The target was a TfoX domain protein from Hyphomicrobiales. Its binding site comprised several strands and adjoining loops, where a nonpolar patch was bordered by basic side chains. The binder was a 90-residue helical miniprotein. All structures and binding outcomes described here were computed, and none was measured.

Target sequence: MAVSPQFRPHVVDLLMPLGPIDTKRMFGGLSVRCAGRHFAVVIDDTLYLTSDEALRAELMARGGSVFTYAKRDRIVEAPRLVSVVEDLLEDPEALLPFARRSLEFATSGPGAVRPRSPRASA

Starting binder sequence: QESERERRDRELFALLEPVADEYIEFLRELGGPKISPEIEALVEKVQNAKNAEELIEHFRALHAAVEASPISSAVMEVFYAYFHRLIAQQ

Predicted structure:
Amino acid sequence: MAVSPQFRPHVVDLLMPLGPIDTKRMFGGLSVRCAGRHFAVVIDDTLYLTSDEALRAELMARGGSVFTYAKRDRIVEAPRLVSVVEDLLEDPEALLPFARRSLEFATSGPGAVRPRSPRASA
Amino acid sequence: QESERERRDRELFALLEPVADEYIEFLRELGGPKISPEIEALVEKVQNAKNAEELIEHFRALHAAVEASPISSAVMEVFYAYFHRLIAQQ
């Protein structure tokens, strides 16, 4: 699935306050990185944030949806990918706290590479 | 002589193999040295698959192991979704 030429620059501009944002084309969509660390994807011009249960609930309360796909004759949900509604895409002040939480989860949670415990320095 | 089923398999393999290859590329980028020997063995099986039937079987097993691991990433699900979309289009 292709990402329209106008949507990618919009996403980059919107998320830039988090730090250096870059994107990488991938099969199925666009990988969104901050300082080289993947935390979000664009699929069919929809931004999905990598989300834990709390972030998922909050994004869904704002109208977001879990990413789904068809596998044979059933629908599969990917509950860690939750869409950002257009209202949030137009409101950086509201979106950025969610996006920052997504980045923190993606870089420290089950979907991230963490070679050591944060508590090892005691 | 190659049967119609064998021809369809070869054509599907050509579509699926690049997706599996890029999946493995992202997996190594995200997982690095934390990729377990179990996952490494499954990567090898995927890379050595000779047809679509073998590739599908091994890729499914690889993805399941990745999902169960500390290196699981939501991005890997996007690849898997796309992989299944290509299968459904056959």

In the starting complex, binder helix 1 placed P18, V19 and E22 against target F27, laid F26 across target K24, M26 and S31, and formed salt bridges through E25 and E29. Binder helix 4 covered target M26, V41 and I43 with V75 and V78, and reached target F67, Y69 and K71 with E77, A81 and H84. Each binder mutant was made from and compared with its parent, the best design up to that point.

The A81->I/H84->N mutant was predicted to underperform the parent by a wide margin. Isoleucine retained the alanine's contacts with target F67 and Y69, but asparagine lost the histidine's contact with target K71. Binder E77 exchanged its hydrogen bond to target Y69 for a salt bridge with target R80, and binder V78 left target G28. The pair may have disturbed the seating of helix 4.

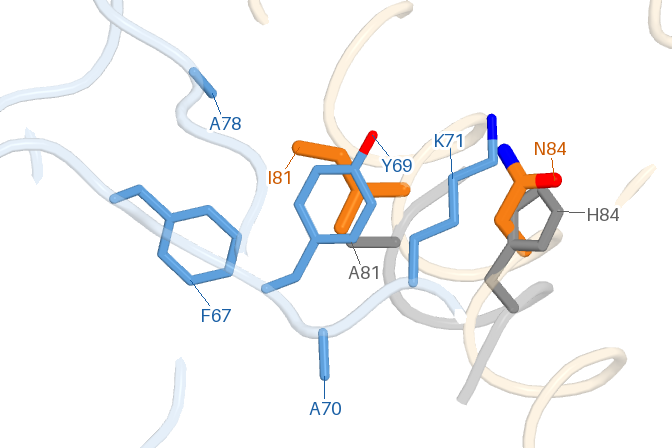
A81->I/H84->N near target F67, Y69 and K71, with old side chains in gray, new ones in orange and target residues in blue. These views use one predicted model apiece and draw its polar contacts as dashes; some don't hold up in repeat predictions, and the text doesn't count them.

The computed effect of P70->Y/A81->I was a reduction in binding. Binder loop position 70 only grazed the target with either side chain. I81 again met target F67 and Y69, while binder E77 and H84 lost their packing against target Y69 and K71, respectively. A branched residue at 81 may crowd this region, although it was never tested alone.

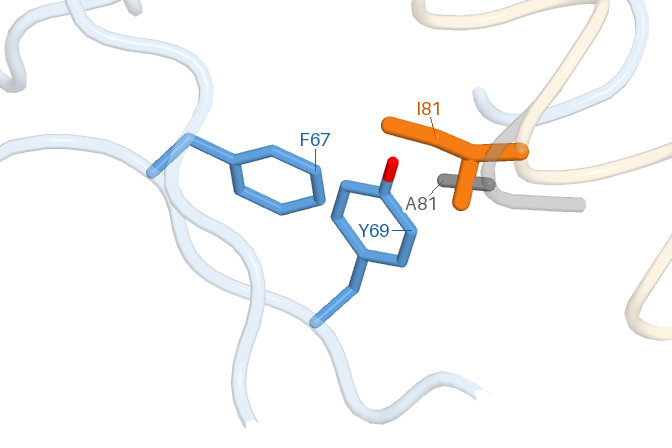
A81->I beside target F67 and Y69.

The modelled interaction of E29->W/V75->F lost considerable strength. Tryptophan replaced the salt bridges to target K24 and R33 with packing and hydrogen bonds along those strands. Phenylalanine kept target M26 and H38 but traded V41 for S31. The binder shifted, losing its P18 contact with target F27 and its E77 contacts with target Y69; the contributions of the two changes could not be separated.

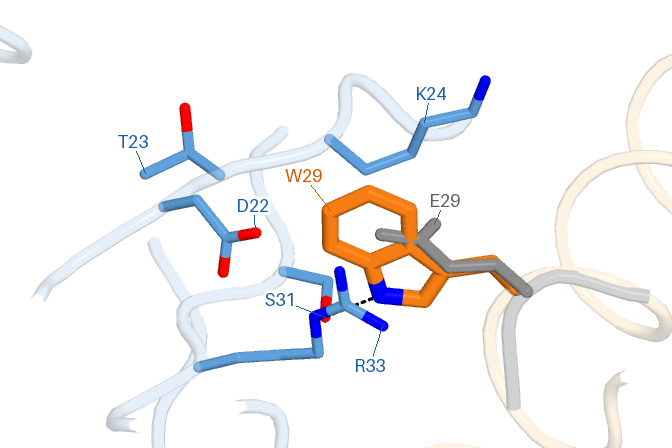
E29->W near target K24, S31 and R33, with the old binder superposed on the new pose.

With V78->M, predicted binding suffered severely. The valine, in helix 4, had nestled among target M26, G28, V41 and I43, whereas the mutant could not be placed reliably on the target. This nonpolar surface probably suits a compact side chain better than a long one.

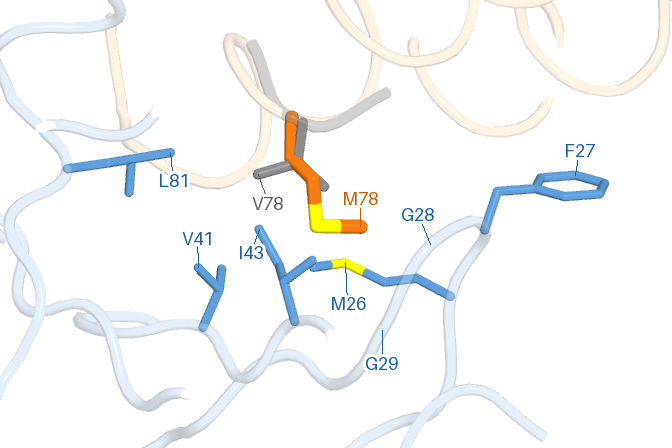
V78->M among target M26, G28, V41 and I43.

E22->M/F26->D seemed to hurt binding in the model. The binder adopted a different pose, in which M22 lay against target M26 and F67 instead of F27. Binder D26 kept target M26 and hydrogen-bonded to the F27 backbone, but lacked the phenylalanine's contacts with target K24 and S31. Replacing an interfacial ring with a charge may have encouraged the rearrangement.

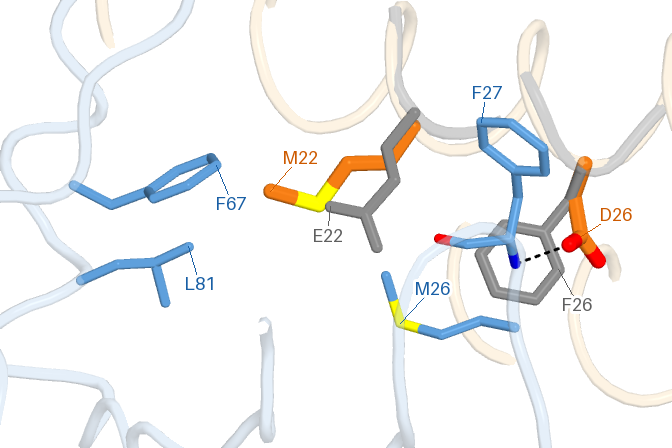
E22->M/F26->D near target M26, F27 and F67, with the old binder superposed on the new pose.

E25->K/A74->L was expected to leave the binder far less able to bind. Lysine abolished the salt bridge from helix 1 to target K24, as like charges would suggest. Leucine, in helix 4, touched target R80 as well as the alanine's partner L81, but the contacts did not show whether that extra bulk was useful or harmful.

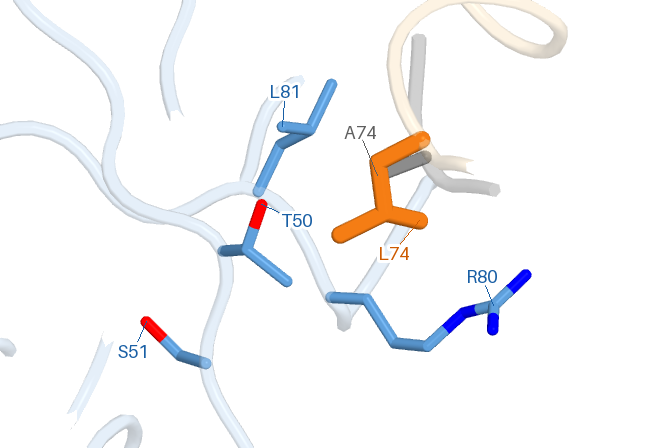
A74->L beside target R80 and L81.

The Y82->F mutant fell far below the parent in predicted binding. The tyrosine in helix 4 had rested on target loop residues F27 and G28, and the mutant yielded no dependable binding mode. The contacts did not explain so large a response to removing a hydroxyl group.

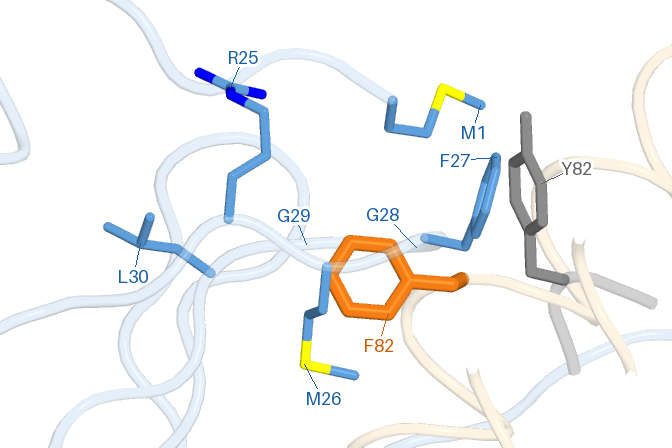
Y82->F near target F27 and G28, with the mutant superposed on the parent's pose.

The effect of V75->Y/V78->L on computed binding was a large reduction. Both valines had lain against target M26 and V41, and the mutant's position on the target was uncertain. Together with V78->M, this suggested little spare room at binder position 78, although the tyrosine could also have contributed.

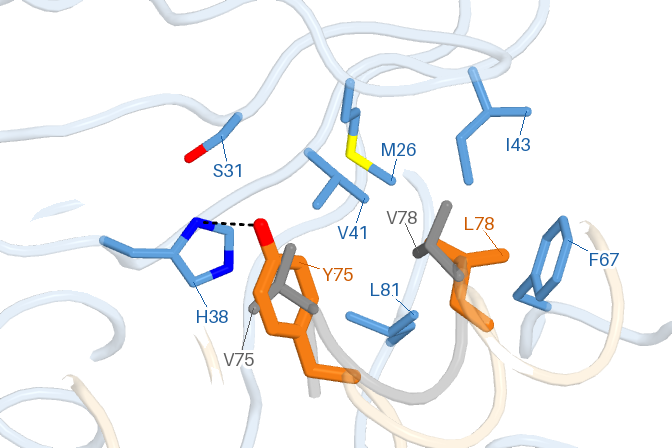
V75->Y/V78->L near target M26, H38, V41 and I43.

The modelled interaction of Y82->R kept about the strength of the parent, which was retained. Arginine stayed against target F27, presumably using its long aliphatic stem, but lost target G28, while binder E67 gained a salt bridge with target R80. Binder position 82 thus appeared to require neither a ring nor a hydroxyl group.

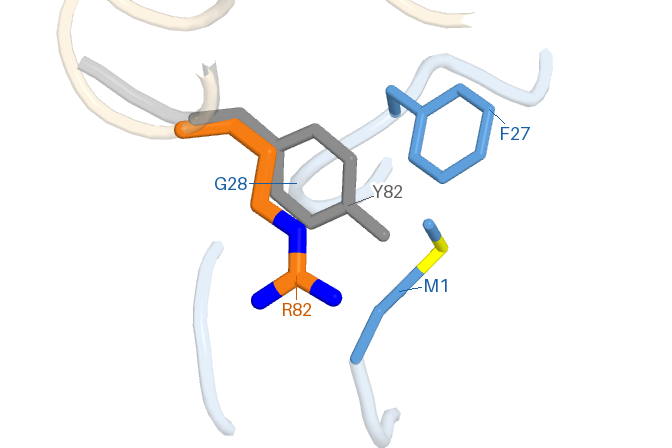
Y82->R beside target F27 and G28.

In the case of E77->M/R85->W, both in helix 4, predicted binding suffered greatly. Methionine preserved packing against target Y69 and A78 but gave up the hydrogen bond to Y69. Binder position 85 made no lasting target contact with either side chain. The missing hydrogen bond was a plausible cause, although neither change was isolated.

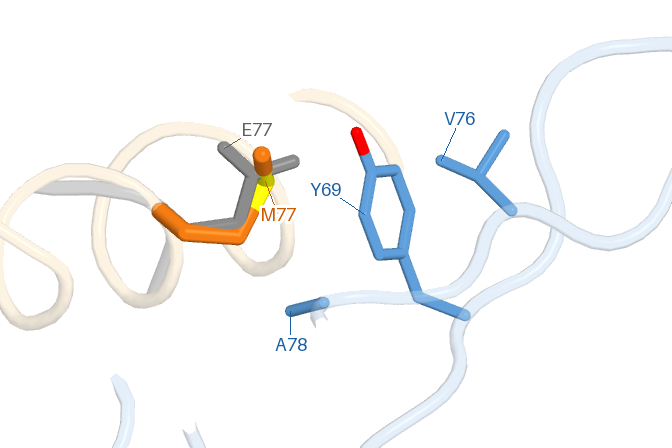
E77->M beside target Y69 and A78.

E22->D/K34->R appeared to weaken computed binding. The shorter acid in helix 1 still touched target F27. In the binder loop, lysine had lain against target V113, whereas arginine only brushed G111, A112 and R114. These modest differences offered no clear explanation.

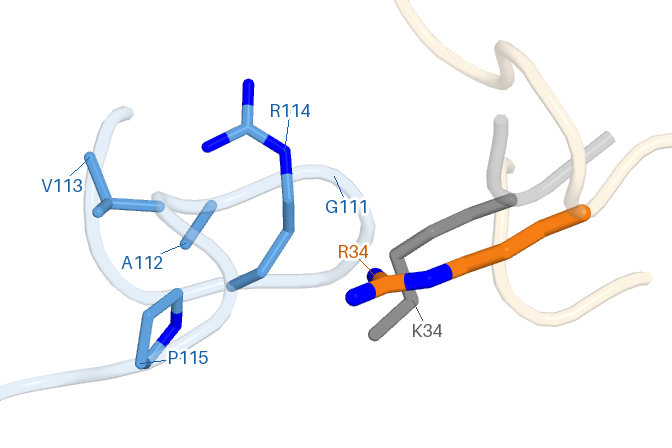
K34->R near target G111, A112, V113 and R114.

V75->Y/F79->Q was expected to leave the binder better able to bind, and this mutant became the parent. Tyrosine gave up target M26 and V41, instead lying against H38 and F39 and hydrogen-bonding to their backbone. Glutamine, a turn further along helix 4, kept target M26 but released F27. Binder Y80 gained target Y69 and K71 and binder E22 gained target M26, although other contacts were lost, including the salt bridge from binder E29 to target R33. The smaller, polar residue at 79 may have let the helices resettle, but this mutant alone could not apportion the gain.

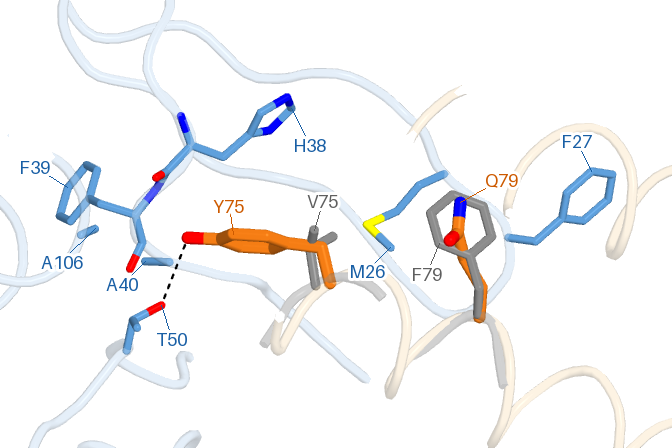
V75->Y/F79->Q near target M26, F27, H38 and F39.

E22->I/Y82->M was predicted to underperform the new parent substantially. Isoleucine kept target M26 but lost the glutamate's packing against F27 and its hydrogen bond to that residue's backbone. Methionine kept target F27 and exchanged G28 for I43 and F67. Binder P18 and V78 also left target F27 and G28, respectively, suggesting a looser hold on that loop.

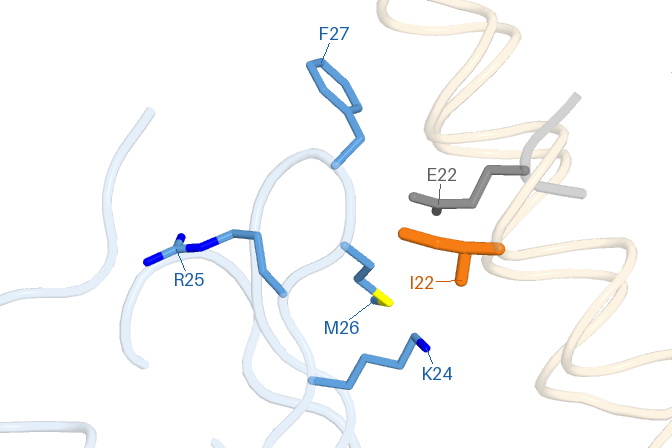
E22->I beside target M26 and F27.

The computed effect of R60->D was an improvement in binding, and the change was carried forward. The arginine, in helix 3, had held a positive charge close to target K71 and R72; aspartate formed a salt bridge with R72, probably turning repulsion into attraction. Binder Y80 added a hydrogen bond to target K71, and binder F26 and V78 regained target K24 and V41, respectively.

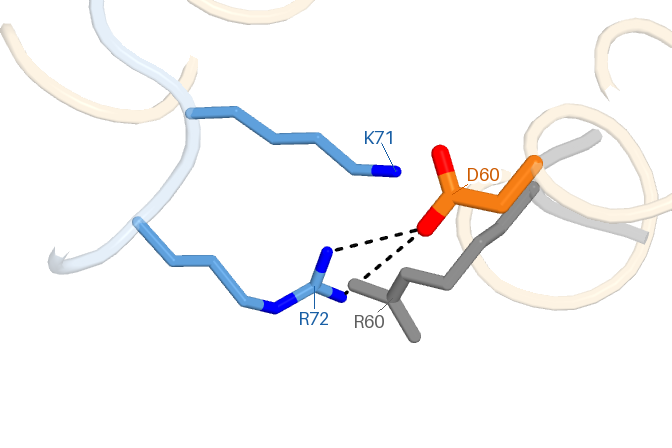
R60->D near target K71 and R72.

The modelled interaction of A81->W lost strength against the parent. Tryptophan added target G28 and I43 to the alanine's contacts with F67 and Y69, while binder F26 lost target K24. As with the isoleucine mutants, bulk at 81 may have hindered close seating of the binder despite touching more of the target.

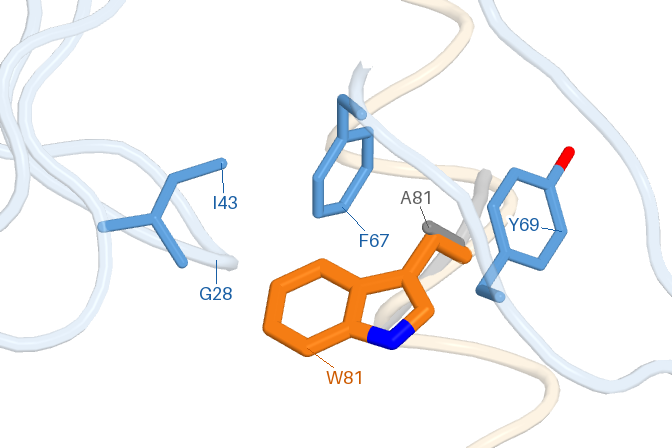
A81->W among target G28, I43, F67 and Y69.

With S72->D/Y75->V, predicted binding improved, and this mutant became the parent. The loop serine had made no persistent contact in the preceding parent, whereas aspartate formed a salt bridge with target R80. The restored valine left target H38, F39 and T50 and returned to M26 and V41. Binder E29 gained a hydrogen bond to target H38, and binder A74 moved from target L81 to R80. Charge pairing, nonpolar fit or both could account for the gain.

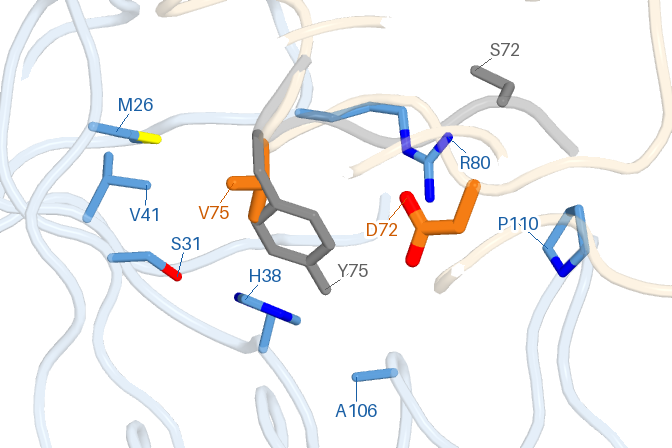
S72->D/Y75->V near target M26, H38, V41 and R80.

V19->W seemed to hurt modelled binding greatly. Both side chains reached target F27 from helix 1. Binder E29 recovered its salt bridge with target R33, but binder V75 and Q79 lost target M26, and binder V78 lost target G28. The large ring may have wedged helix 4 away from the nonpolar patch.

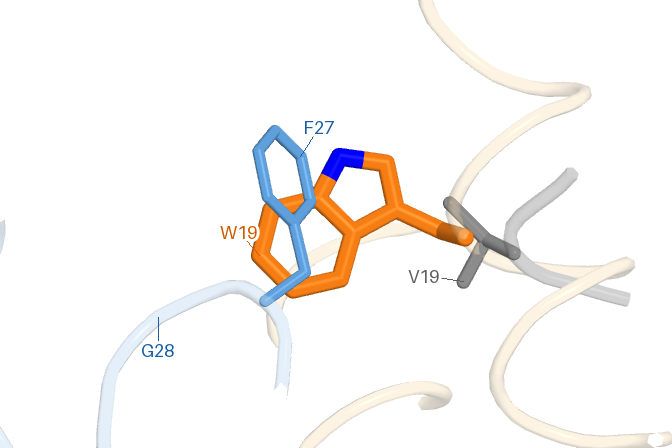
V19->W beside target F27 and G28.

The best design overall carried R60->D/S72->D/F79->Q, with position 75 back at valine. It was predicted to bind far better than the starting binder, and its interface was modelled with confidence.

Final binder sequence: QESERERRDRELFALLEPVADEYIEFLRELGGPKISPEIEALVEKVQNAKNAEELIEHFDALHAAVEASPIDSAVMEVQYAYFHRLIAQQ

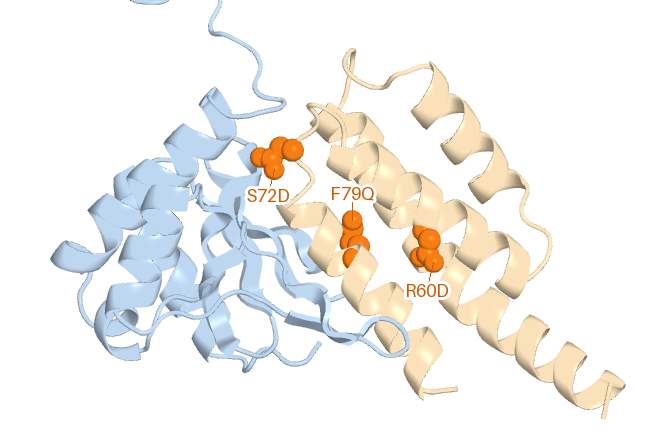
The final complex, with the target in pale blue, the binder in pale orange and the R60->D/S72->D/F79->Q side chains as orange spheres.

For this target, the predictions favored compact nonpolar side chains at the center of helix 4: V75 and V78 over target M26, V41 and I43, and A81 against target F67 and Y69. The target segment from M26 to G28 was best enclosed by binder P18, V19, E22, F26, Q79 and Y82, although Q79 was never tested alone and arginine was tolerated at 82. Around this core, they favored acids facing basic target residues, with binder E29, D60 and D72 paired with target K24, R72 and R80, respectively. Hydrogen bonds from binder E77 and Y80 to target Y69 and K71 completed the rim. The predictions argued against added bulk at binder positions 19, 78 and 81, phenylalanine at 82 and a positive charge at 60. Less directly, paired changes argued against giving up the polar contacts of binder E22, E25, E29 and E77.